Interviewer: The target is a thioredoxin-like fold domain-containing protein from a Chloroflexota bacterium: MLLEIYVQDGCFGCERSFELAERAREAFPEMRVEIVDIRSEDGVYRSQVAATPTYILDGEIISLGNPSPSELEAMLAMRAIRETR

The starting design is a 63-residue minibinder: MSRKEKLKEIKELEKARIQYIQPLEDFLNGKYESDMSDEEMIEFVKDALEVIKTRINKLIASL

Structure prediction before any mutation:
Amino acid sequence: MLLEIYVQDGCFGCERSFELAERAREAFPEMRVEIVDIRSEDGVYRSQVAATPTYILDGEIISLGNPSPSELEAMLAMRAIRETR
Amino acid sequence: MSRKEKLKEIKELEKARIQYIQPLEDFLNGKYESDMSDEEMIEFVKDALEVIKTRINKLIASL
């Protein structure tokens, strides 16, 4: 499982996104959590994500804006169940 | 960036515009919660779509 949290400088709400990233790492230690800046230093977009914060789990947008901590954990738990063999 | 690469990027950006609609619908239908109100979420998506539109137009202008 890979959770990508897309952020940018001056993003309203992205400070909370860093907190939610840490909370996700604590709750799901085997999951990879990456904070991704939507732009490179050259100002070129790194992805087609155009607004921040945006939460992408295994390539699918699961939240626009910050979910509540409990909603994030519920979404991640549901996806983890689907990945059991 | 070559013309072929610019045209490919335009196609990917058009796909990305569509990708914002399902999460917007899901939010408005209460399928998940976010720190935004309905009106803030609608504006968030409108702004995202405008950024994508501007990127597409800039790529087209540079062909």

How does it sit?

Designer: Two helices and their connecting loop cover the target's Tyr45 to Thr52 and Ile61 to Asn66. Binder Tyr20, Pro23, Met41 and Phe44 surround target Leu64, while the loop hydrogen-bonds to target Leu64 and Asn66. Every structure and binding effect here is computed, not measured.

Interviewer: How does a design with binder Leu13 to Arg and Met41 to Leu rank against the start?

Designer: Below it in predicted binding, with no reliable pose. Leu13 lies against target Gln48 and Met41 against target Leu64; the added charge or branching may fit poorly. The start remains the parent, our best design so far.

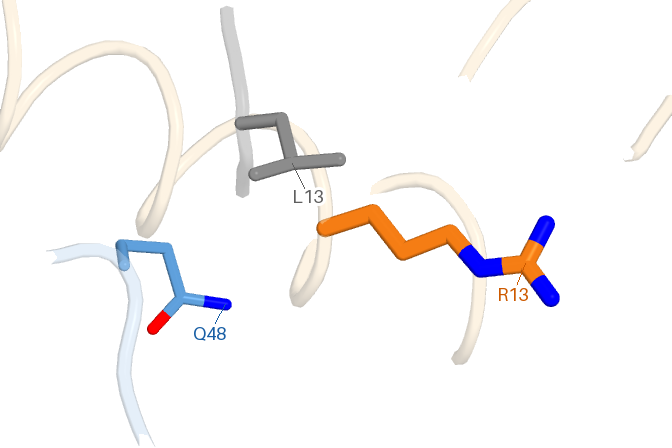
Leu13 to Arg overlaid on the parent's pose near Gln48, with the old side chain gray, the new orange and target residues blue. Only one of the repeated predictions is pictured each time, with dashes for its possible hydrogen bonds; the text follows the consensus of the predictions, so the two can differ.

Interviewer: Would Pro23 to Lys leave binding unaffected?

Designer: No, predicted binding rises, making this the parent. Lysine keeps proline's contacts with target Ile61 and Leu64 and adds Ile62, though binder Tyr32 loses a hydrogen bond. Its long hydrocarbon stem probably suits this nonpolar strand, and removing proline may ease the first helix.

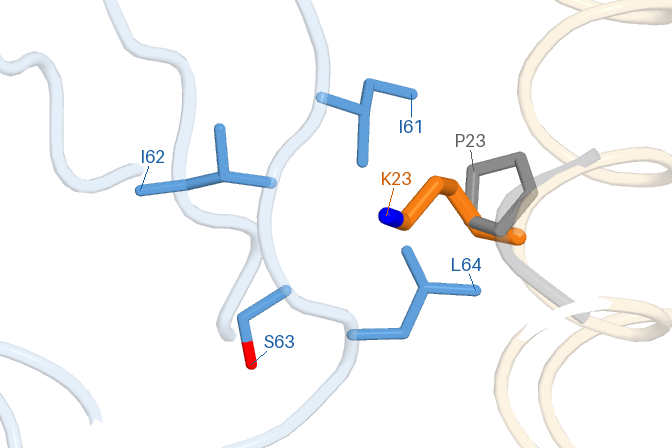
Pro23 to Lys beside target Ile61 to Leu64.

Interviewer: Are Glu12 to Asp, Tyr32 to Gly, Glu33 to Lys and Arg55 to Tyr worth keeping?

Designer: No, predicted binding declines steeply, and the pose is uncertain. Lysine could relieve repulsion from target Glu71, but glycine removes the ring resting on target Ser63, and Arg55's hydrogen bonds are also at stake.

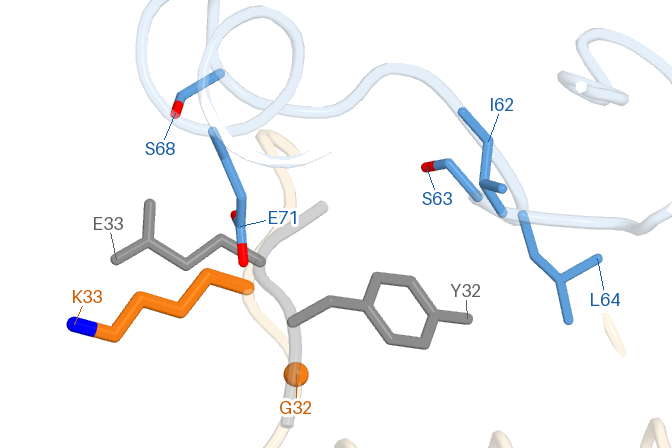
Glu33 to Lys and Tyr32 to Gly near target Ser63 and Glu71.

Interviewer: I only have budget for improvements. Do Glu12 to Asn, Ser34 to Met and Ala48 to Met qualify?

Designer: They don't; modelled binding plunges, leaving no dependable pose. Methionine lacks the hydroxyl with which Ser34 can bond to target Leu64's backbone, and may crowd target Ala50 where binder Ala48 fits.

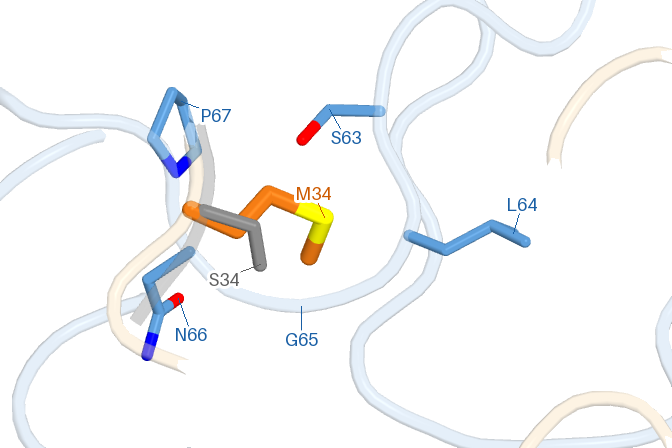
Ser34 to Met overlaid on the parent's pose near target Leu64.

Interviewer: Do Ala16 to Leu, Tyr20 to Phe and Asp35 to Asn weaken or strengthen the association?

Designer: They weaken it greatly in the prediction, and placement is unclear. Phenylalanine lacks the hydroxyl Tyr20 offers the backbone of target Ala50 and Ala51. That may matter, but so may the changes facing target Gln48 and Asn66.

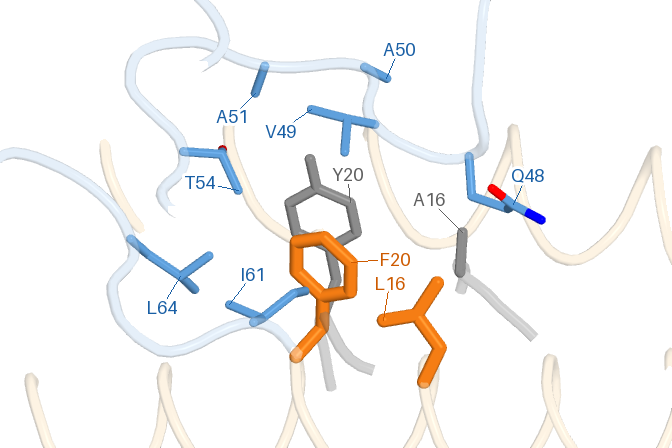
Tyr20 to Phe and Ala16 to Leu near target Gln48, Ala50 and Leu64.

Interviewer: Would Ser34 to His and Ile52 to Leu compromise the hold?

Designer: Yes, the computed hold loosens, without a trustworthy pose. Histidine may be too bulky beside target Leu64's backbone, or leucine may fit target Ala50 less well.

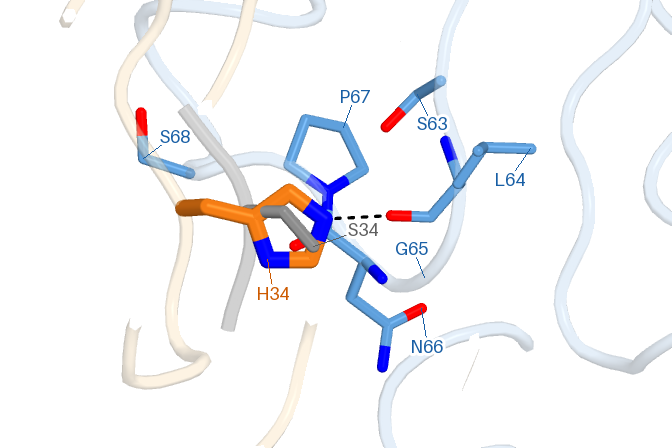
Ser34 to His beside target Ser63 to Ser68.

Interviewer: Where do Ser34 to Gln, Phe44 to Pro and Val45 to Thr rank?

Designer: Far below the parent in predicted binding, with no settled pose. Proline removes the ring covering target Ala51, Thr52 and Leu64 and could kink the second helix, though it isn't the only suspect.

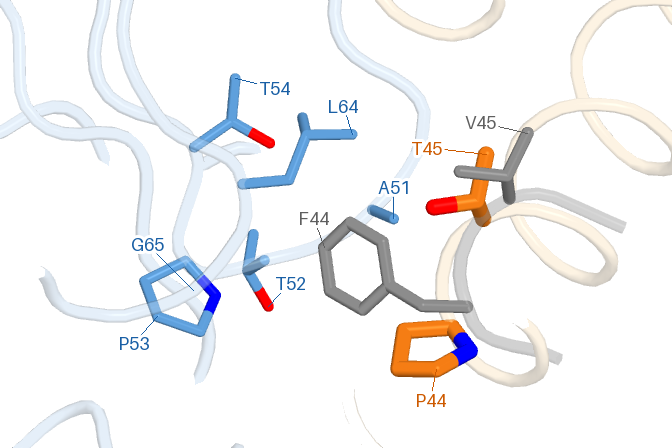
Phe44 to Pro and Val45 to Thr overlaid on the parent's pose near target Ala51, Thr52 and Leu64.

Interviewer: Would Glu12 to Arg, Phe44 to Leu, Ala48 to Arg and Arg55 to Glu leave binding unchanged?

Designer: No, predicted binding drops sharply, and the arrangement is unresolved. Plausibly, leucine underfills Phe44's space, arginine crowds target Ala50, and glutamate cannot donate Arg55's hydrogen bonds to the backbone of target Ser47 and Val49.

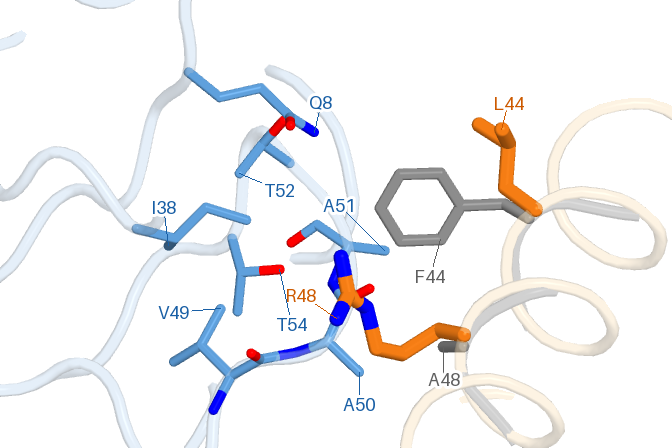
Phe44 to Leu and Ala48 to Arg overlaid on the parent's pose near target Val49 to Thr52.

Interviewer: Are Glu12 to Thr, Leu13 to Gln, Ala48 to Tyr and Arg55 to Tyr worth adopting?

Designer: No, computed binding falls heavily, with no credible pose. Glu12 and Leu13 only graze the target, so I suspect the bulk facing target Ala50 or the loss of Arg55.

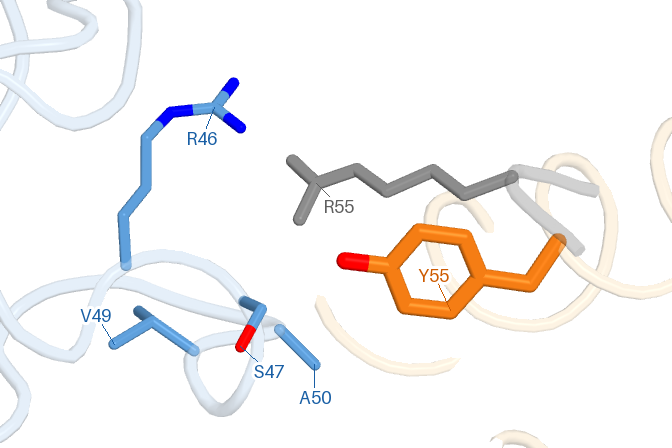
Arg55 to Tyr near target Ser47, Val49 and Ala50.

Interviewer: Do Leu24 to Gly and Val51 to Ile earn a place in my budget?

Designer: They do; predicted binding goes up, and both carry forward. Position 24 still only brushes target Leu64, while the larger isoleucine may cover target Ala50 better. Binder Tyr32 regains its bond to target Leu64's backbone and reaches target Glu71 and Met75. Neither substitution can be credited alone.

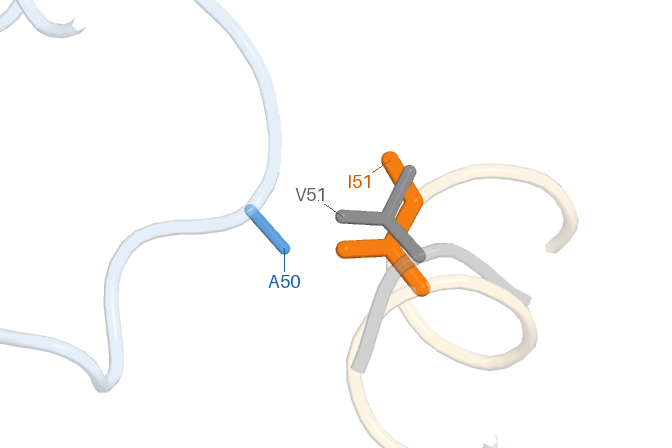
Val51 to Ile beside target Ala50.

Interviewer: Do Ile18 to Ala, Met36 to Phe, Glu40 to Gln and Leu49 to Ala weaken or strengthen binding?

Designer: They strengthen it in the model, giving a new parent. Met36 touches target Leu64; phenylalanine also reaches target Phe12 and Gly65, so broader nonpolar coverage may explain the gain. Gln40 skims target Phe12, and neither alanine makes steady contact.

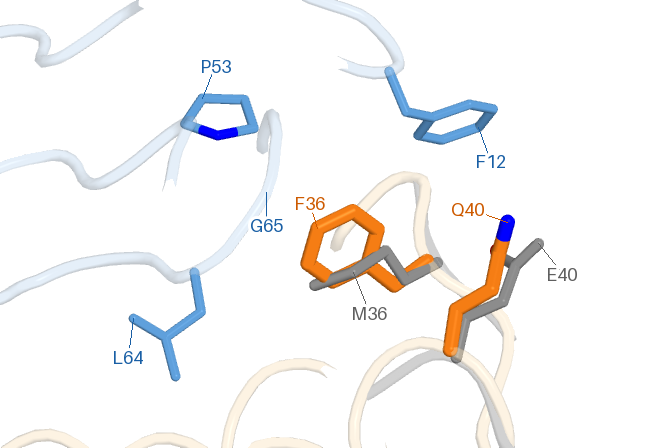
Met36 to Phe and Glu40 to Gln near target Phe12, Leu64 and Gly65.

Interviewer: Would Gly24 to Ala and Glu33 to Tyr loosen the hold?

Designer: Yes, that is the prediction. Tyrosine trades a hydrogen bond to target Ser68 for packing on target Pro67 and Ser68, and removes a like-charge pairing with target Glu71. However, binder Tyr32 loses its bond to target Leu64 and contact with target Met75, perhaps the greater cost.

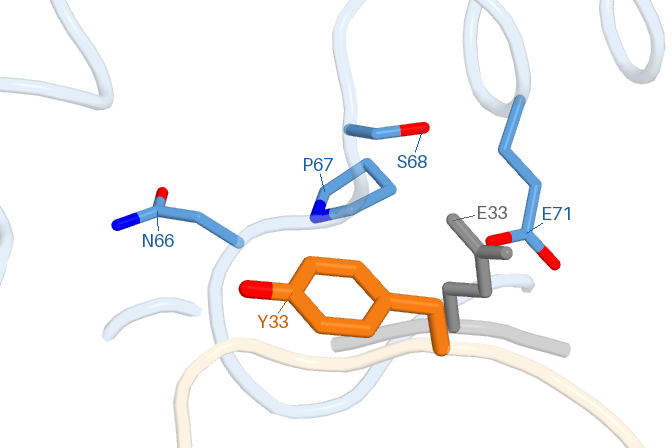
Glu33 to Tyr near target Pro67, Ser68 and Glu71.

Interviewer: How do Glu9 to Pro, Lys53 to Arg and Asn57 to Asp rank?

Designer: Above the parent in predicted binding, so all three stay. Glu9's hydrogen bond to target Ser47 disappears, and none of the new residues steadily touches the target. The contacts don't explain this gain.

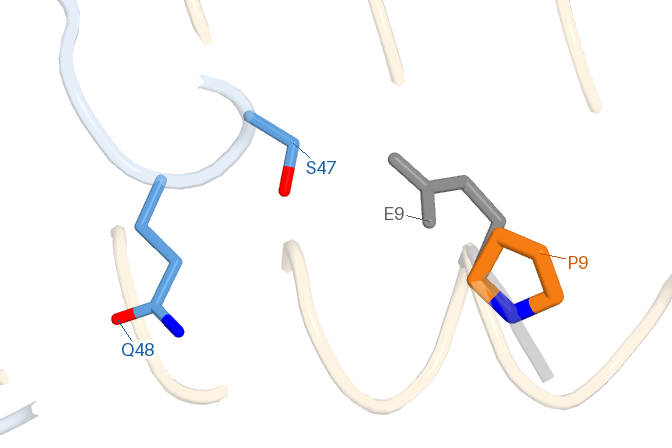
Glu9 to Pro near target Ser47 and Gln48.

Interviewer: Is binding indifferent to Asp47 to His?

Designer: No, it is expected to drop. Aspartate makes no lasting target contact, and histidine just brushes target Ala51. Lost charge or added bulk might matter, but the contacts leave it open.

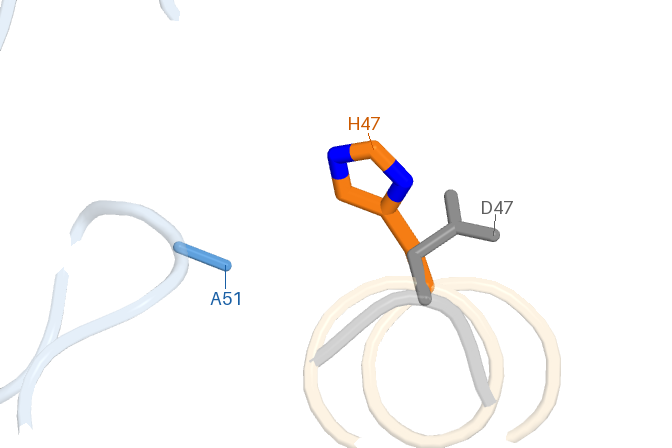
Asp47 to His beside target Ala51.

Interviewer: Would Lys23 to Met, Met41 to Phe and Ala48 to Asn be worth keeping?

Designer: No, predicted binding declines severely, and the pose is doubtful. Lys23 and Met41 both meet target Leu64, where a rigid ring at 41 might not fit. Asparagine also puts a polar group beside target Ala50 and Ala51.

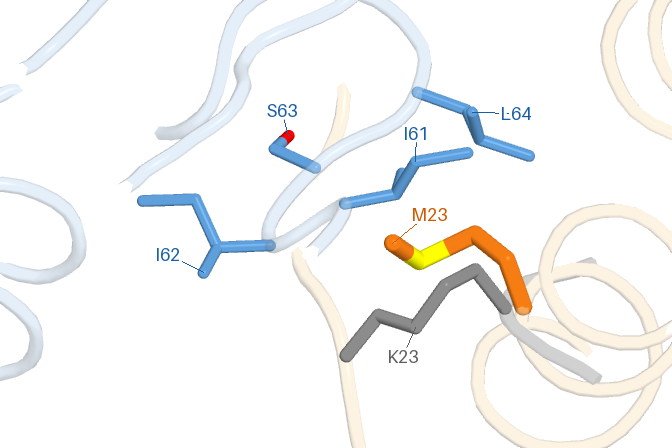
Lys23 to Met overlaid on the parent's pose near target Ile61 to Leu64.

Interviewer: Do Lys4 to Glu and Pro9 to Glu qualify for my budget?

Designer: They don't; modelled binding goes down. Glu9 restores the bond to target Ser47, Glu4 stays clear, and binder Tyr20 loses contact with target Val49. Added negative charge may be unhelpful against this acidic target.

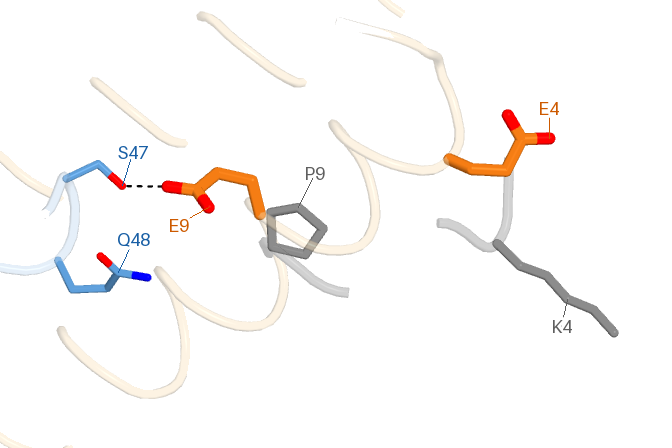
Pro9 to Glu and Lys4 to Glu, with target Ser47 and Gln48.

Interviewer: Do Ala16 to Ile, Asp35 to Glu and Arg55 to Ala strengthen or weaken the association?

Designer: They weaken it markedly in the prediction. Ile16 still meets target Gln48, and Glu35 gains a salt bridge to target Arg16 but gives up a bond to target Asn66's backbone. Ala55 loses the bond to target Val49, and binder Tyr32 leaves target Glu71 and Met75. Those losses apparently outweigh the bridge.

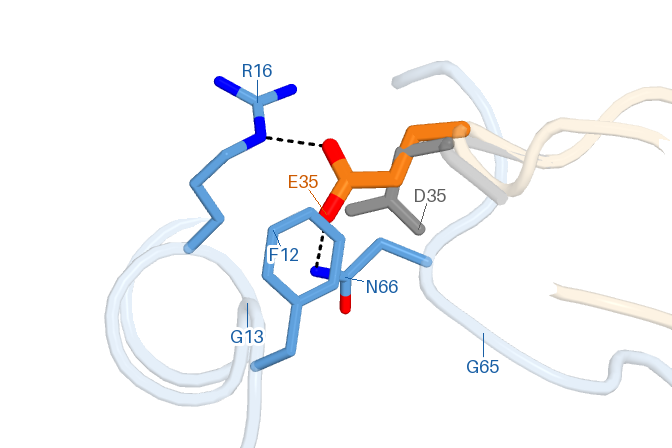
Asp35 to Glu near target Arg16 and Asn66.

Interviewer: Would Met41 to Leu, Ala48 to Lys, Ile52 to Phe and Arg55 to Glu compromise the hold?

Designer: Yes, severely by prediction, with no convincing pose. Lysine and phenylalanine may overcrowd target Ala50, while glutamate cannot replace arginine as a donor to target Val49's backbone.

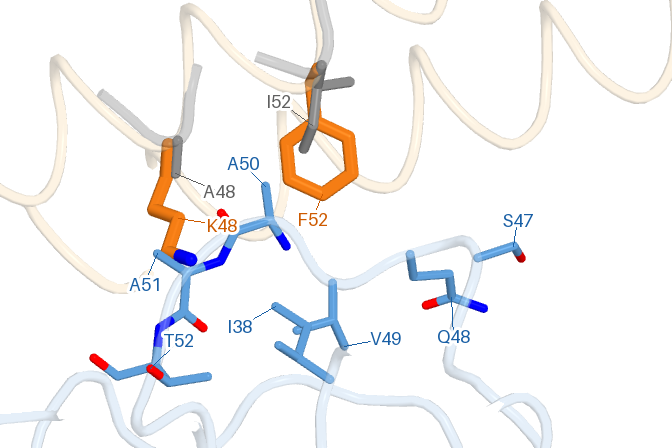
Ala48 to Lys and Ile52 to Phe overlaid on the parent's pose near target Val49 to Ala51.

Interviewer: Where do Gln19 to Glu, Asp35 to Val and Phe44 to Tyr rank?

Designer: Far below the parent in computed binding. Glu19 keeps its contacts with target Ile61, and Tyr44 adds hydrogen bonds to target Pro53 and Thr54. But valine loses Asp35's side-chain bonds to target Asn66, a likely cost, and binder Tyr20 and Tyr32 lose packing.

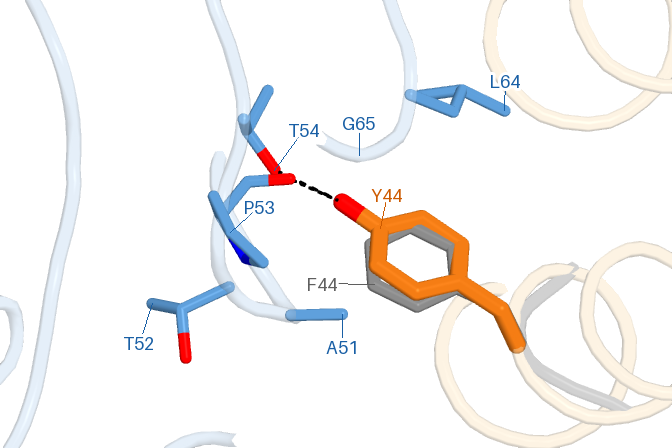
Phe44 to Tyr near target Pro53, Thr54 and Leu64.

Interviewer: Which design is best overall?

Designer: The parent formed by adding Pro9, Arg53 and Asp57. Its modelled interface is confident, and its predicted binding far exceeds the start's: MSRKEKLKPIKELEKARAQYIQKGEDFLNGKYESDFSDEQMIEFVKDAAEIIRTRIDKLIASL

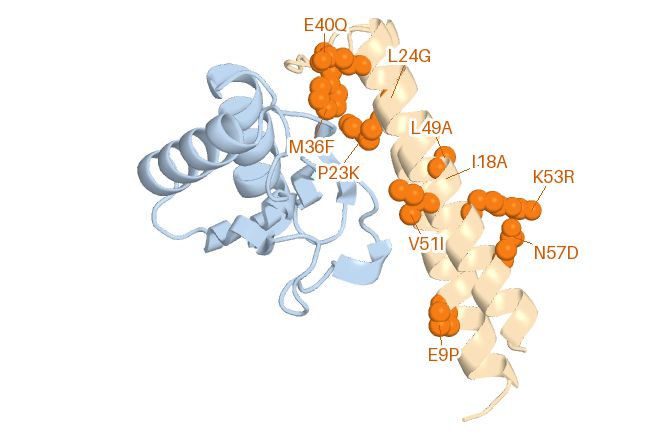
The final complex, target pale blue and binder pale orange, with side chains that differ from the start as orange spheres.

Interviewer: What does this target want from a binder?

Designer: The predictions favor surrounding target Leu64 with aromatic rings at binder positions 20, 36 and 44, flexible Met41, and a long side chain at 23 along target Ile61 and Ile62. Around target Ala50, they favor small Ala48 with isoleucines at 51 and 52.

They also favor hydrogen bonds to exposed target backbone: binder Gln19 to Ile61, Tyr20 to Ala50, Tyr32 and Ser34 to Leu64, Asp35 to Asn66, and Arg55 to Val49.

They disfavor designs that enlarge binder Ser34 or Ala48, replace Asp35 or Arg55, or pull Tyr32 off target Met75, even when new polar contacts appear. Most substitutions come in groups, so these individual preferences remain inferences.